Changing a minibinder against a Cupriavidus monooxygenase

The target is antibiotic biosynthesis monooxygenase from Cupriavidus.

Target sequence: MLAVVAQIKVKPGAEAEFEKVAAELVAASRQEKGCLEYTLWRTAETGLYAFTEKYRDADAVDAHRKSEHFRSIGKAMGAFMDGPPNVLRLSAI

Starting binder sequence: MEEVTIEPLGVNVEYDVEKGVALFKLPEDDEDVVDFYKEQIADEFGGAMEIDGNILRSYFFYKENVKEAIEYVKENADLFKEGEEELR

Co-folded model of the target and the binder:
């Protein structure tokens, strides 16, 4: 079982638009057979968000990042981002 | 940063796989051409893209995307060359 934690800073004023497209990504990702969890979180800092994601295995992570919905919505989210994402890949102990 | 040149296009790429970063430096300072590269790469991989003159600064969600994006441009050099010519 693998997890991903991604932190994303959003451009000031783009928060509502980002949340809308990110919600579409969450919904589509939850339909992936290998995706066990996919959640968007607000942090205490305005415009700073986190995704928490869980997958059965590495093949499931690969399927997610190559999916049409990730590529399409990832492009849309990219327009609202303020700099690069901070992405951690995690293995269960 | 590591570096590679995509010879058919004259594009120099500086990249850092662990940071998820690729900087595509085009041979000419043409905003329409740089934007064309941005659209093709973003359509394929997503991510955050910034244009700085003749440089496309690409920040990917997955570190695998760095080398994959470089290879995508190499494998599709004819597409990029044709798109550049159509913008002139």
């Amino acid at each position: 079982m693998l997890a991903v934690v991604a932190q994303i800073k959003v451009k000031p004023g783009a928060e509502a638009e980002f949340e809308k497209v990110a919600a579409e990504l969450v919904a589509a990702s939850r339909q992936e057979k290998g995706c066990l969890e996919y959640t968007l979180w607000r942090t205490a800092e305005t415009g700073l968000y986190a995704f928490t994601e869980k997958y059965r295995d590495a093949d499931a992570v690969d399927a997610h990042r190559k999916s049409e919905h990730f590529r399409s919505i990832g492009k849309a989210m990219g327009a609202f981002m303020d700099g690069p994402p901070n992405v951690l890949r995690l293995s269960a102990i | 940063m590591e570096e590679v040149t995509i010879e058919p296009l004259g594009v120099n790429v500086e990249y850092d796989v662990e940071k998820g970063v690729a900087l595509f430096k085009l041979p000419e300072d043409d905003e329409d051409v740089v934007d064309f590269y941005k659209e093709q790469i973003a359509d394929e991989f997503g991510g955050a893209m910034e244009i700085d003159g003749n440089i496309l600064r690409s920040y990917f969600f997955y570190k695998e995307n760095v080398k994959e994006a470089i290879e995508y441009v190499k494998e599709n050099a004819d597409l990029f060359k044709e798109g550049e010519e159509e913008l002139r």

Every structure and effect described here comes from computational prediction, with nothing measured.

1. Problem: Are F61I, N65E and E68M together predicted to improve binding over the parent (the best design so far, here the starting binder), or are they a liability? Solution: A large liability. In the parent, loop residue F61 rests against the target's F70, G74, M77, M81 and P85, while on helix 2, N65 grazes target R65 and E68 forms a salt bridge with it. The variant cannot be placed reliably, perhaps because it loses both a broad ring and a charge pair.

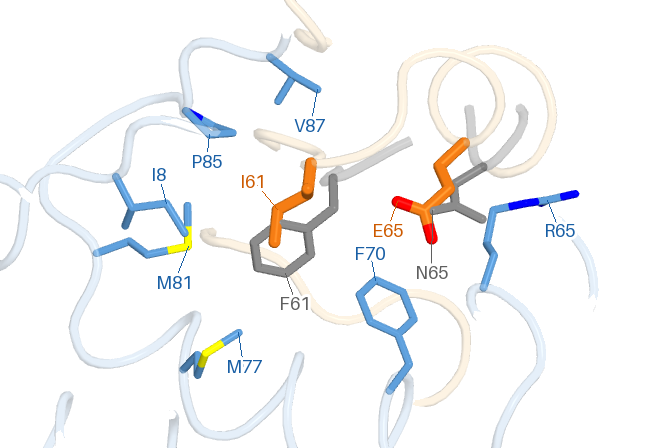
F61I and N65E near target R65, F70 and M81, with old side chains gray, new ones orange and target residues blue. Throughout, dashed lines are the polar contacts of just the one model drawn; the description keeps to bonds found in a majority of the models.

2. Problem: Would the Y62D variant be a stronger or a weaker candidate for binding? Solution: Neither; it is predicted to be about equivalent, and the parent stays. The loop tyrosine lies against target R65 and F70, whereas aspartate, in a shifted pose, touches F70 and pairs with target R71. The binder's salt bridges to target K75 disappear and its E18 gains one with target R89, so gains may offset losses.

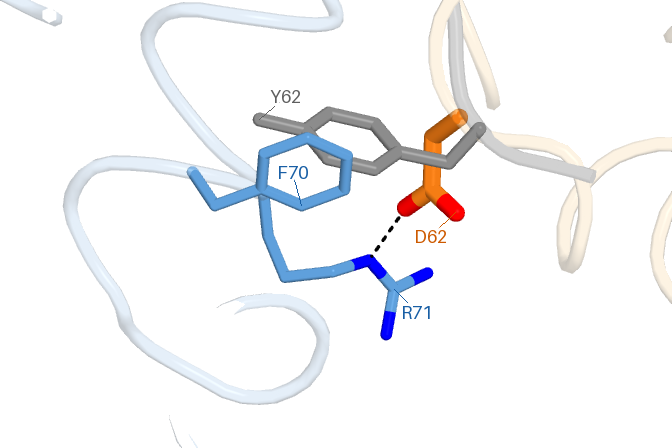
Y62D beside target F70 and R71, with the old binder laid onto the new pose.

3. Problem: Assume A42L, F61W and E68Q are introduced. Is binding predicted to drop? Solution: Yes, sharply. No dependable pose emerges. Leucine enlarges a helix 1 residue that sits against target K75, tryptophan may crowd the hydrophobic patch around target M77 and M81, and glutamine removes the charge facing target R65. Any of these could be responsible.

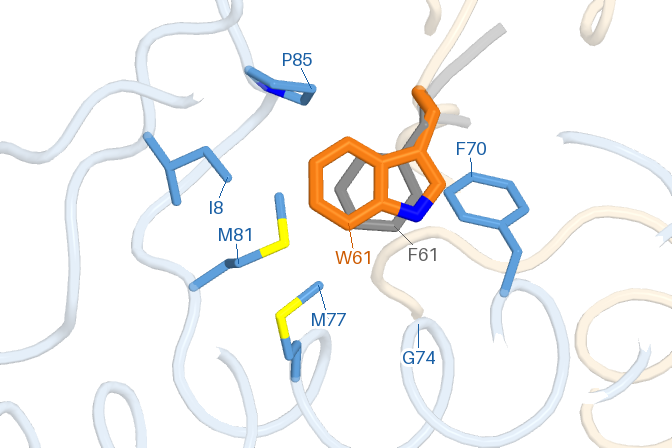
F61W among target I8, F70, M77, M81 and P85.

4. Problem: Is predicted binding diminished with F60W and E68Y? Solution: Yes, greatly. The parent's F60, on strand 5, only brushes target P85, and the variant's placement is uncertain. A bulkier ring there may fit poorly, or the cost may lie in replacing the acid that pairs with target R65.

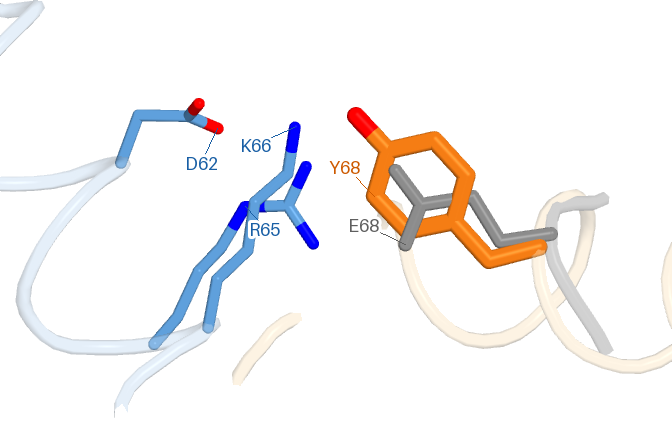
E68Y near target D62, R65 and K66, with the variant laid onto the parent's pose.

5. Problem: How does a variant with G46W, A48L and E68Y stack up against the parent on predicted binding? Solution: Far behind it. The binder's loop residue G46 skims target R71, G74 and K75, and its A48, on strand 4, meets target M81. Tryptophan may lack room beside the target helix, and the acid at 68 is gone again, but without a trustworthy pose the cause stays open.

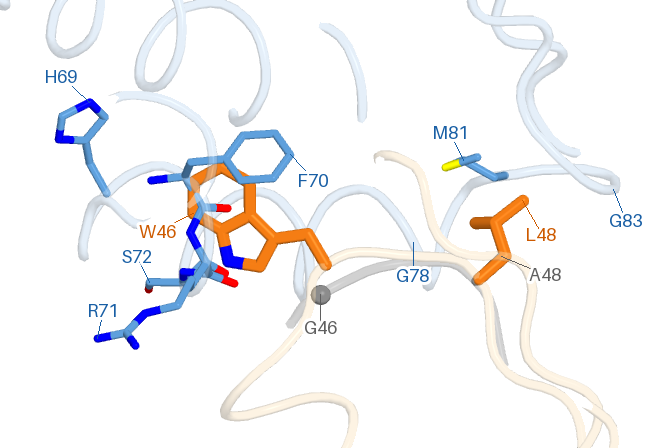
G46W and A48L overlaid on the parent's pose, near target F70, R71 and M81.

6. Problem: Do E39T and E44V give better predicted affinity than the parent has? Solution: No, poorer. On helix 1, the parent's E39 and E44 form salt bridges with target K75 and R71, respectively. Threonine and valine are uncharged and less suited to a helix, which may be why the variant finds no settled position.

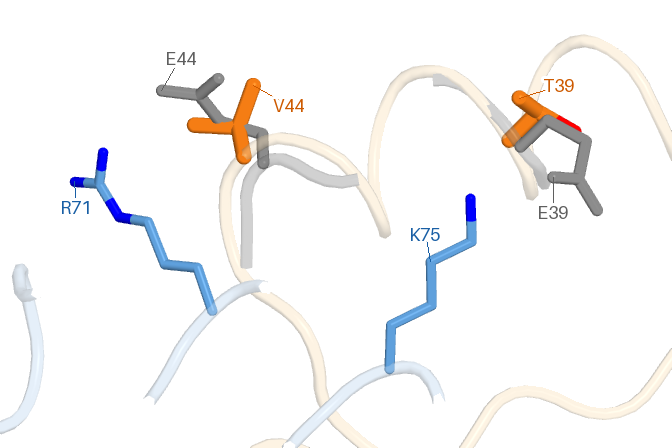
E44V and E39T with target R71 and K75.

7. Problem: Are A48K, E64I and E68V expected to improve binding, or are they a liability? Solution: A severe liability, with no reliable complex predicted. The parent's E64 leans on target R65 and pairs with target R89, while its E68 pairs with R65. Both acids become hydrophobic, and a charge arrives beside target M81, so the chemistry is plausibly mismatched in both places.

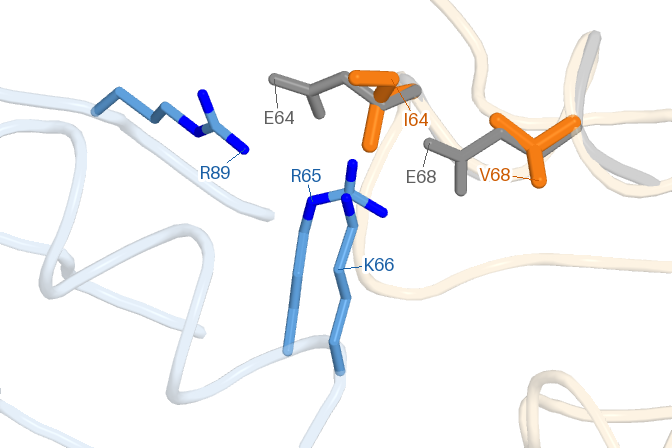
E64I and E68V overlaid on the parent's pose, near target R65, K66 and R89.

8. Problem: Would F60Y make a stronger or a weaker candidate for binding? Solution: Stronger, by prediction, and it becomes the parent. Tyrosine merely brushes target P85, as phenylalanine does. The new contacts belong to its neighbours: binder Y59 reaches target G83, F61 reaches target I8, and Y62 hydrogen-bonds to target E53. The added hydroxyl may therefore act indirectly, by adjusting how the strand and loop sit.

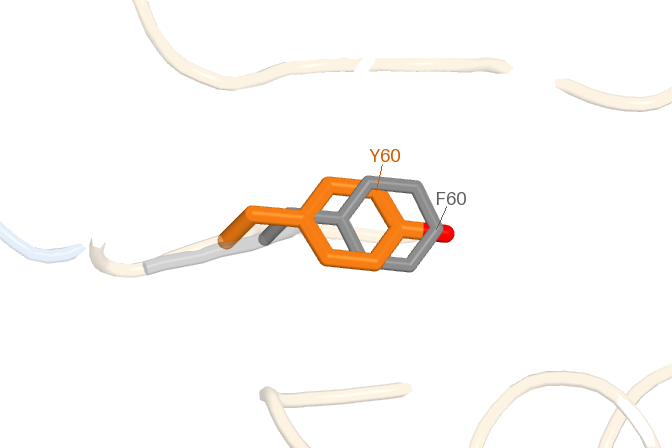
F60Y, with no target residue close enough to be drawn.

9. Problem: Suppose F45V and E64Y are introduced. Is binding predicted to drop? Solution: Yes, steeply. The parent's F45, on helix 1, has only glancing contact with target F70, but it may support the binder's own fold. Tyrosine at 64 cannot keep the salt bridge to target R89. The variant's pose is unresolved, and either loss could matter.

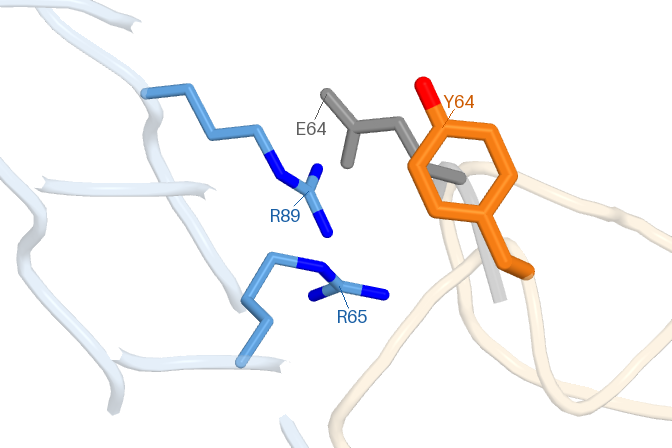
E64Y beside target R65 and R89.

10. Problem: Is modelled binding diminished in the Y62F variant? Solution: No, it is enhanced, and the change is kept. Phenylalanine retains the packing against target V61, H64, R65 and F70, while giving up contact with target V4 and hydrogen bonds to target E53 and H64. Those bonds may not repay the cost of burying a hydroxyl, though the contacts alone do not explain the gain.

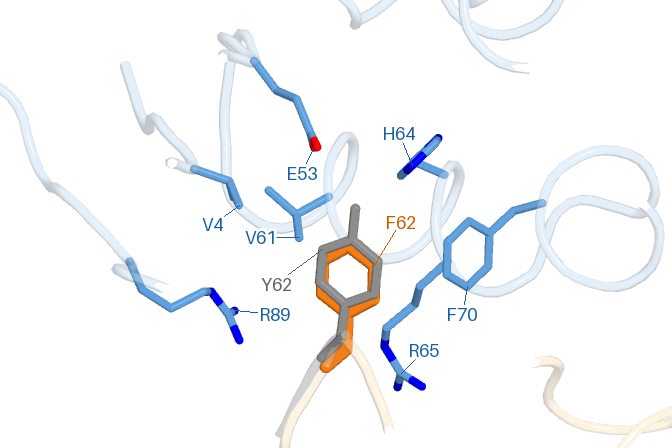
Y62F among target E53, V61, H64, R65 and F70.

11. Problem: How does F62Q compare with the parent on predicted binding? Solution: It falls far behind. A flexible polar side chain replaces the ring lying against target V61, H64, R65 and F70, and no convincing pose remains. Ring packing seems important in this arrangement. Aspartate is tolerated in step 2, but with a shifted pose and a salt bridge that glutamine cannot make.

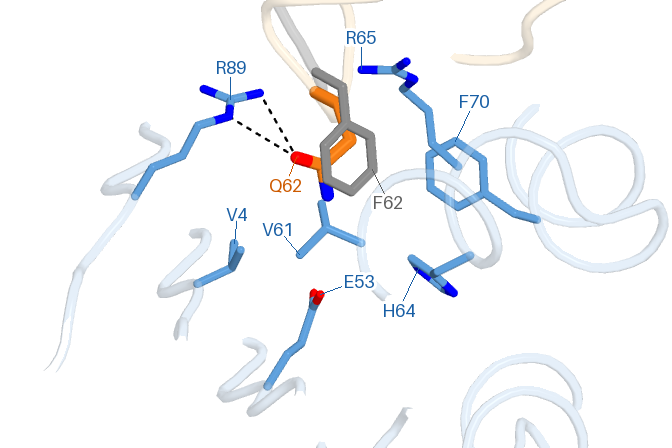
F62Q among target V61, H64, R65 and F70.

12. Problem: Do G20R, A42G and A48Y give better predicted affinity than the parent has? Solution: Yes, and all three carry forward. On strand 3, where glycine has no steady contact, R20 hydrogen-bonds to the backbone of target P85 and lies along target V87. Binder Y48 keeps target M81 and trades G78 for G83 and P84, while binder G42 largely lets go of target K75. The added reach at 20 and 48 plausibly outweighs the losses, which include binder Y59's contact with G83 and binder N65's hydrogen bond to target R65, but no single change can be credited.

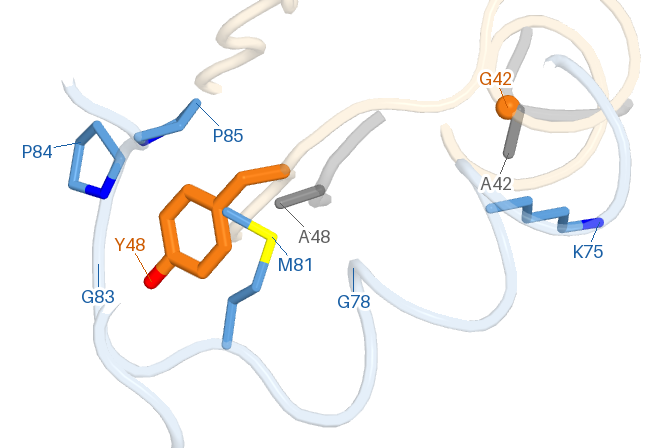
A48Y and A42G near target K75, M81, G83 and P84.

13. Problem: Do G42E, G46P and E64H improve computed binding, or are they a liability? Solution: A liability. Binder E42 now touches target K75, and P46 settles against target F70, R71 and G74. However, H64 stays on target R65 without the salt bridge to target R89, and binder F62 loses contact with the target's own H64. The extra packing apparently fails to compensate.

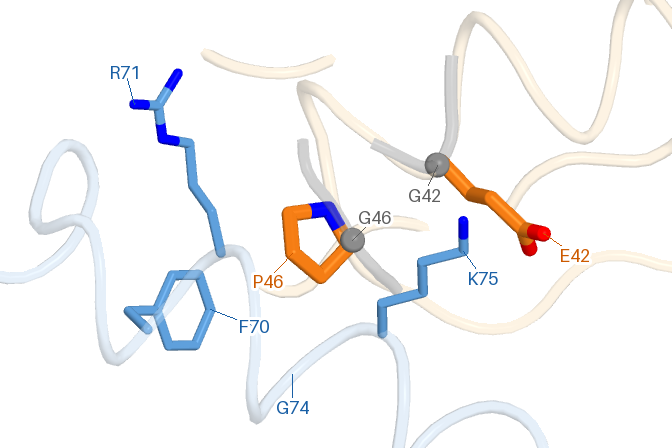
G46P and G42E beside target F70, R71, G74 and K75.

14. Problem: Would the E39L variant be a stronger or a weaker candidate for binding? Solution: Much weaker, the prediction suggests. Leucine suits a helix but cannot form glutamate's salt bridge with target K75, and the binder can no longer be positioned with confidence. Since this change comes alone, it points to the charge at 39 as important.

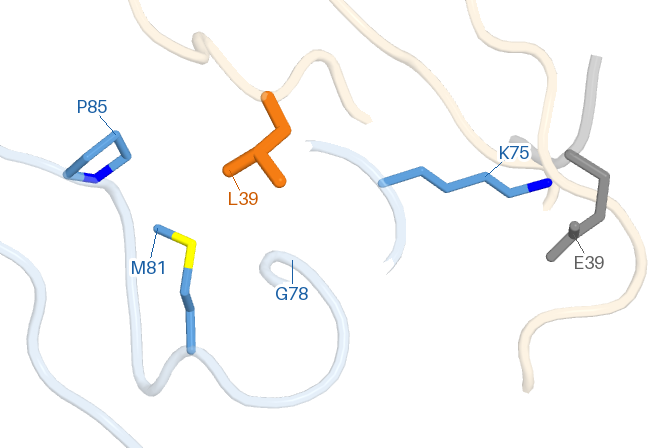
E39L overlaid on the parent's pose, near target K75, G78 and M81.

15. Problem: Assume E44Q and F61D are introduced. Is binding predicted to drop? Solution: Yes, by a wide margin. Glutamine neutralizes the partner of target R71, and aspartate puts a charge where the parent's ring meets target I8, F70, M81 and P85. Burying an acid there is probably costly, although the variant gives no clear pose and the two effects cannot be separated.

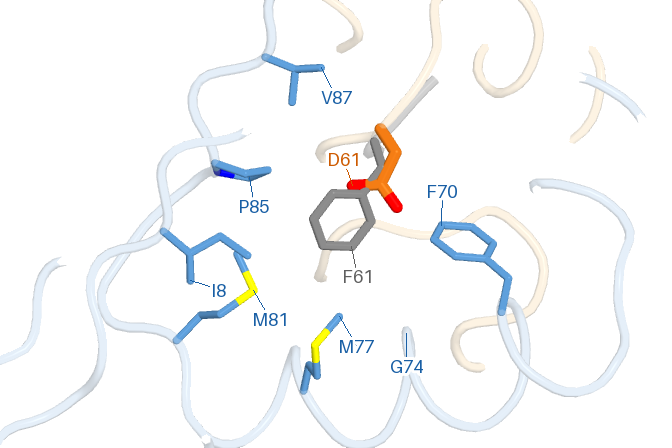
F61D overlaid on the parent's pose, among target I8, F70, M81 and P85.

16. Problem: Is expected binding diminished with R20F, F45M and F62K? Solution: Yes, heavily. The changes remove the arginine that bonds to the backbone of target P85, alter a light contact with target F70, and replace the ring beside target R65 with a positive charge. Lost packing and repulsion are reasonable suspects, but the complex is too uncertain to confirm them.

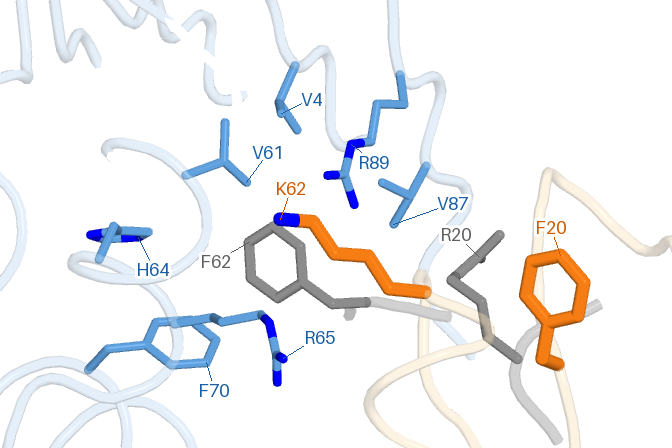
F62K and R20F overlaid on the parent's pose, near target R65, F70, V87 and R89.

17. Problem: How does E39D stack up against the parent on predicted binding? Solution: Roughly level, so the parent keeps E39. The shorter aspartate still forms the salt bridge with target K75. Set beside the leucine result, and the threonine in step 6, this suggests that charge matters more here than length.

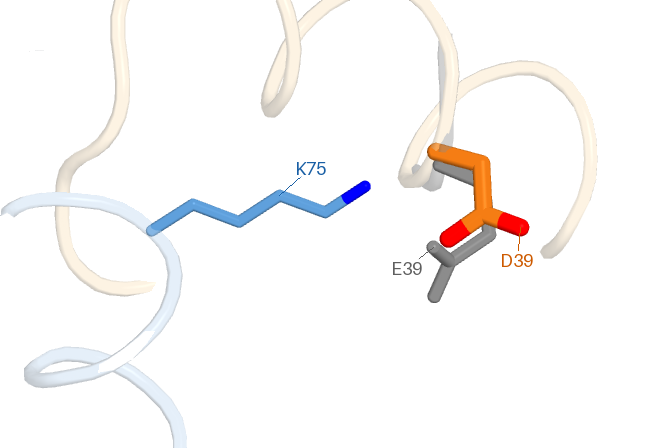
E39D beside target K75.

18. Problem: Does R20K give better modelled affinity than the parent has? Solution: No, poorer. Lysine hydrogen-bonds to the backbone of target V87 instead of P85 and lacks arginine's packing on V87. Binder F61 also trades target I8 for G74, and binder F62 loses target H64. With charge unchanged, arginine's reach and flat end group seem to make the difference.

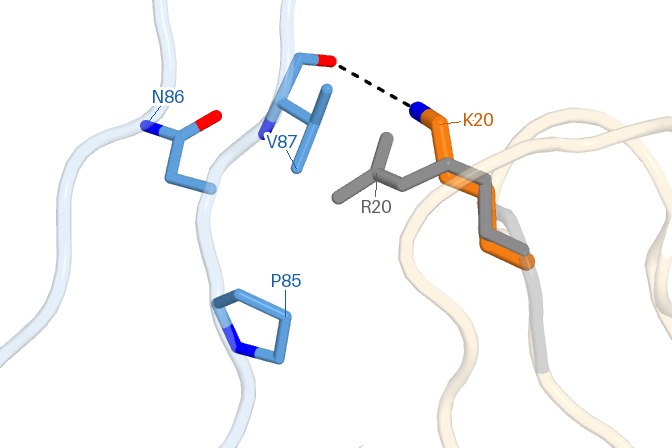
R20K beside target P85, N86 and V87.

19. Problem: Are D32N and E68D predicted to improve binding, or are they a liability? Solution: They improve it, and both are kept. Binder D68 preserves the salt bridge with target R65, and binder N65 regains its hydrogen bond to that arginine. Position 32, on helix 1, has no lasting target contact before or after. The shorter acid may hold the arginine more favorably, but a contribution from D32N cannot be excluded.

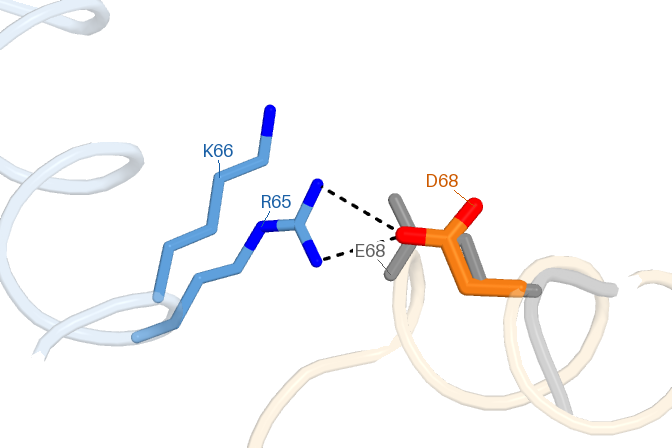
E68D beside target R65 and K66.

The best design is the one from step 19, which carries G20R, D32N, A42G, A48Y, F60Y, Y62F and E68D. It is predicted to bind far better than the starting binder, with a confidently modelled interface.

Final sequence: MEEVTIEPLGVNVEYDVEKRVALFKLPEDDENVVDFYKEQIGDEFGGYMEIDGNILRSYYFFKENVKDAIEYVKENADLFKEGEEELR

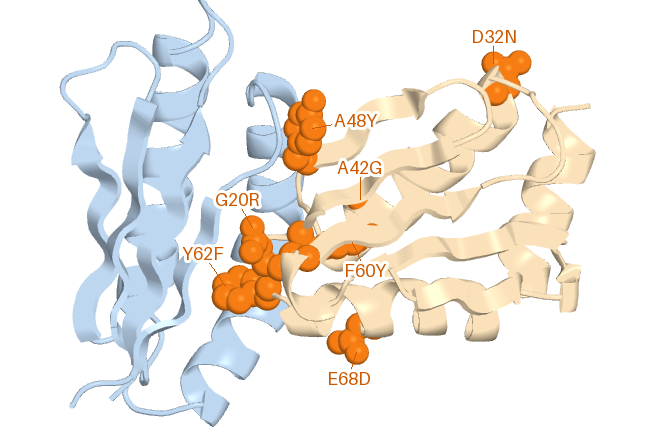
The final complex, with the target pale blue, the binder pale orange and side chains that differ from the start as orange spheres.

The predictions favor a hydrophobic centre built on two binder phenylalanines. F61 covers target I8, F70, M77, M81 and P85, and F62 lies against target V61, H64, R65 and F70. At 62, phenylalanine outperforms both tyrosine and glutamine in direct comparisons. Every replacement of F61 fares badly, though always alongside other changes.

Around that centre, they favor acids facing the target's basic residues: glutamate or aspartate at 39, together with D43, for target K75; E44 for target R71; E64 for target R89; and an acid at 68 for target R65. The evidence is cleanest at 39, where changes come singly. Along the target's stretch from M81 to V87, they prefer arginine to lysine at binder position 20 and tyrosine to phenylalanine at 60, while tyrosine at 48 belongs to a favorable combination.

The changes to avoid, on these predictions, are those that strip the charge from the interface acids or swap the central rings for polar side chains. Aspartate at 62 only breaks even, and does so in a different pose.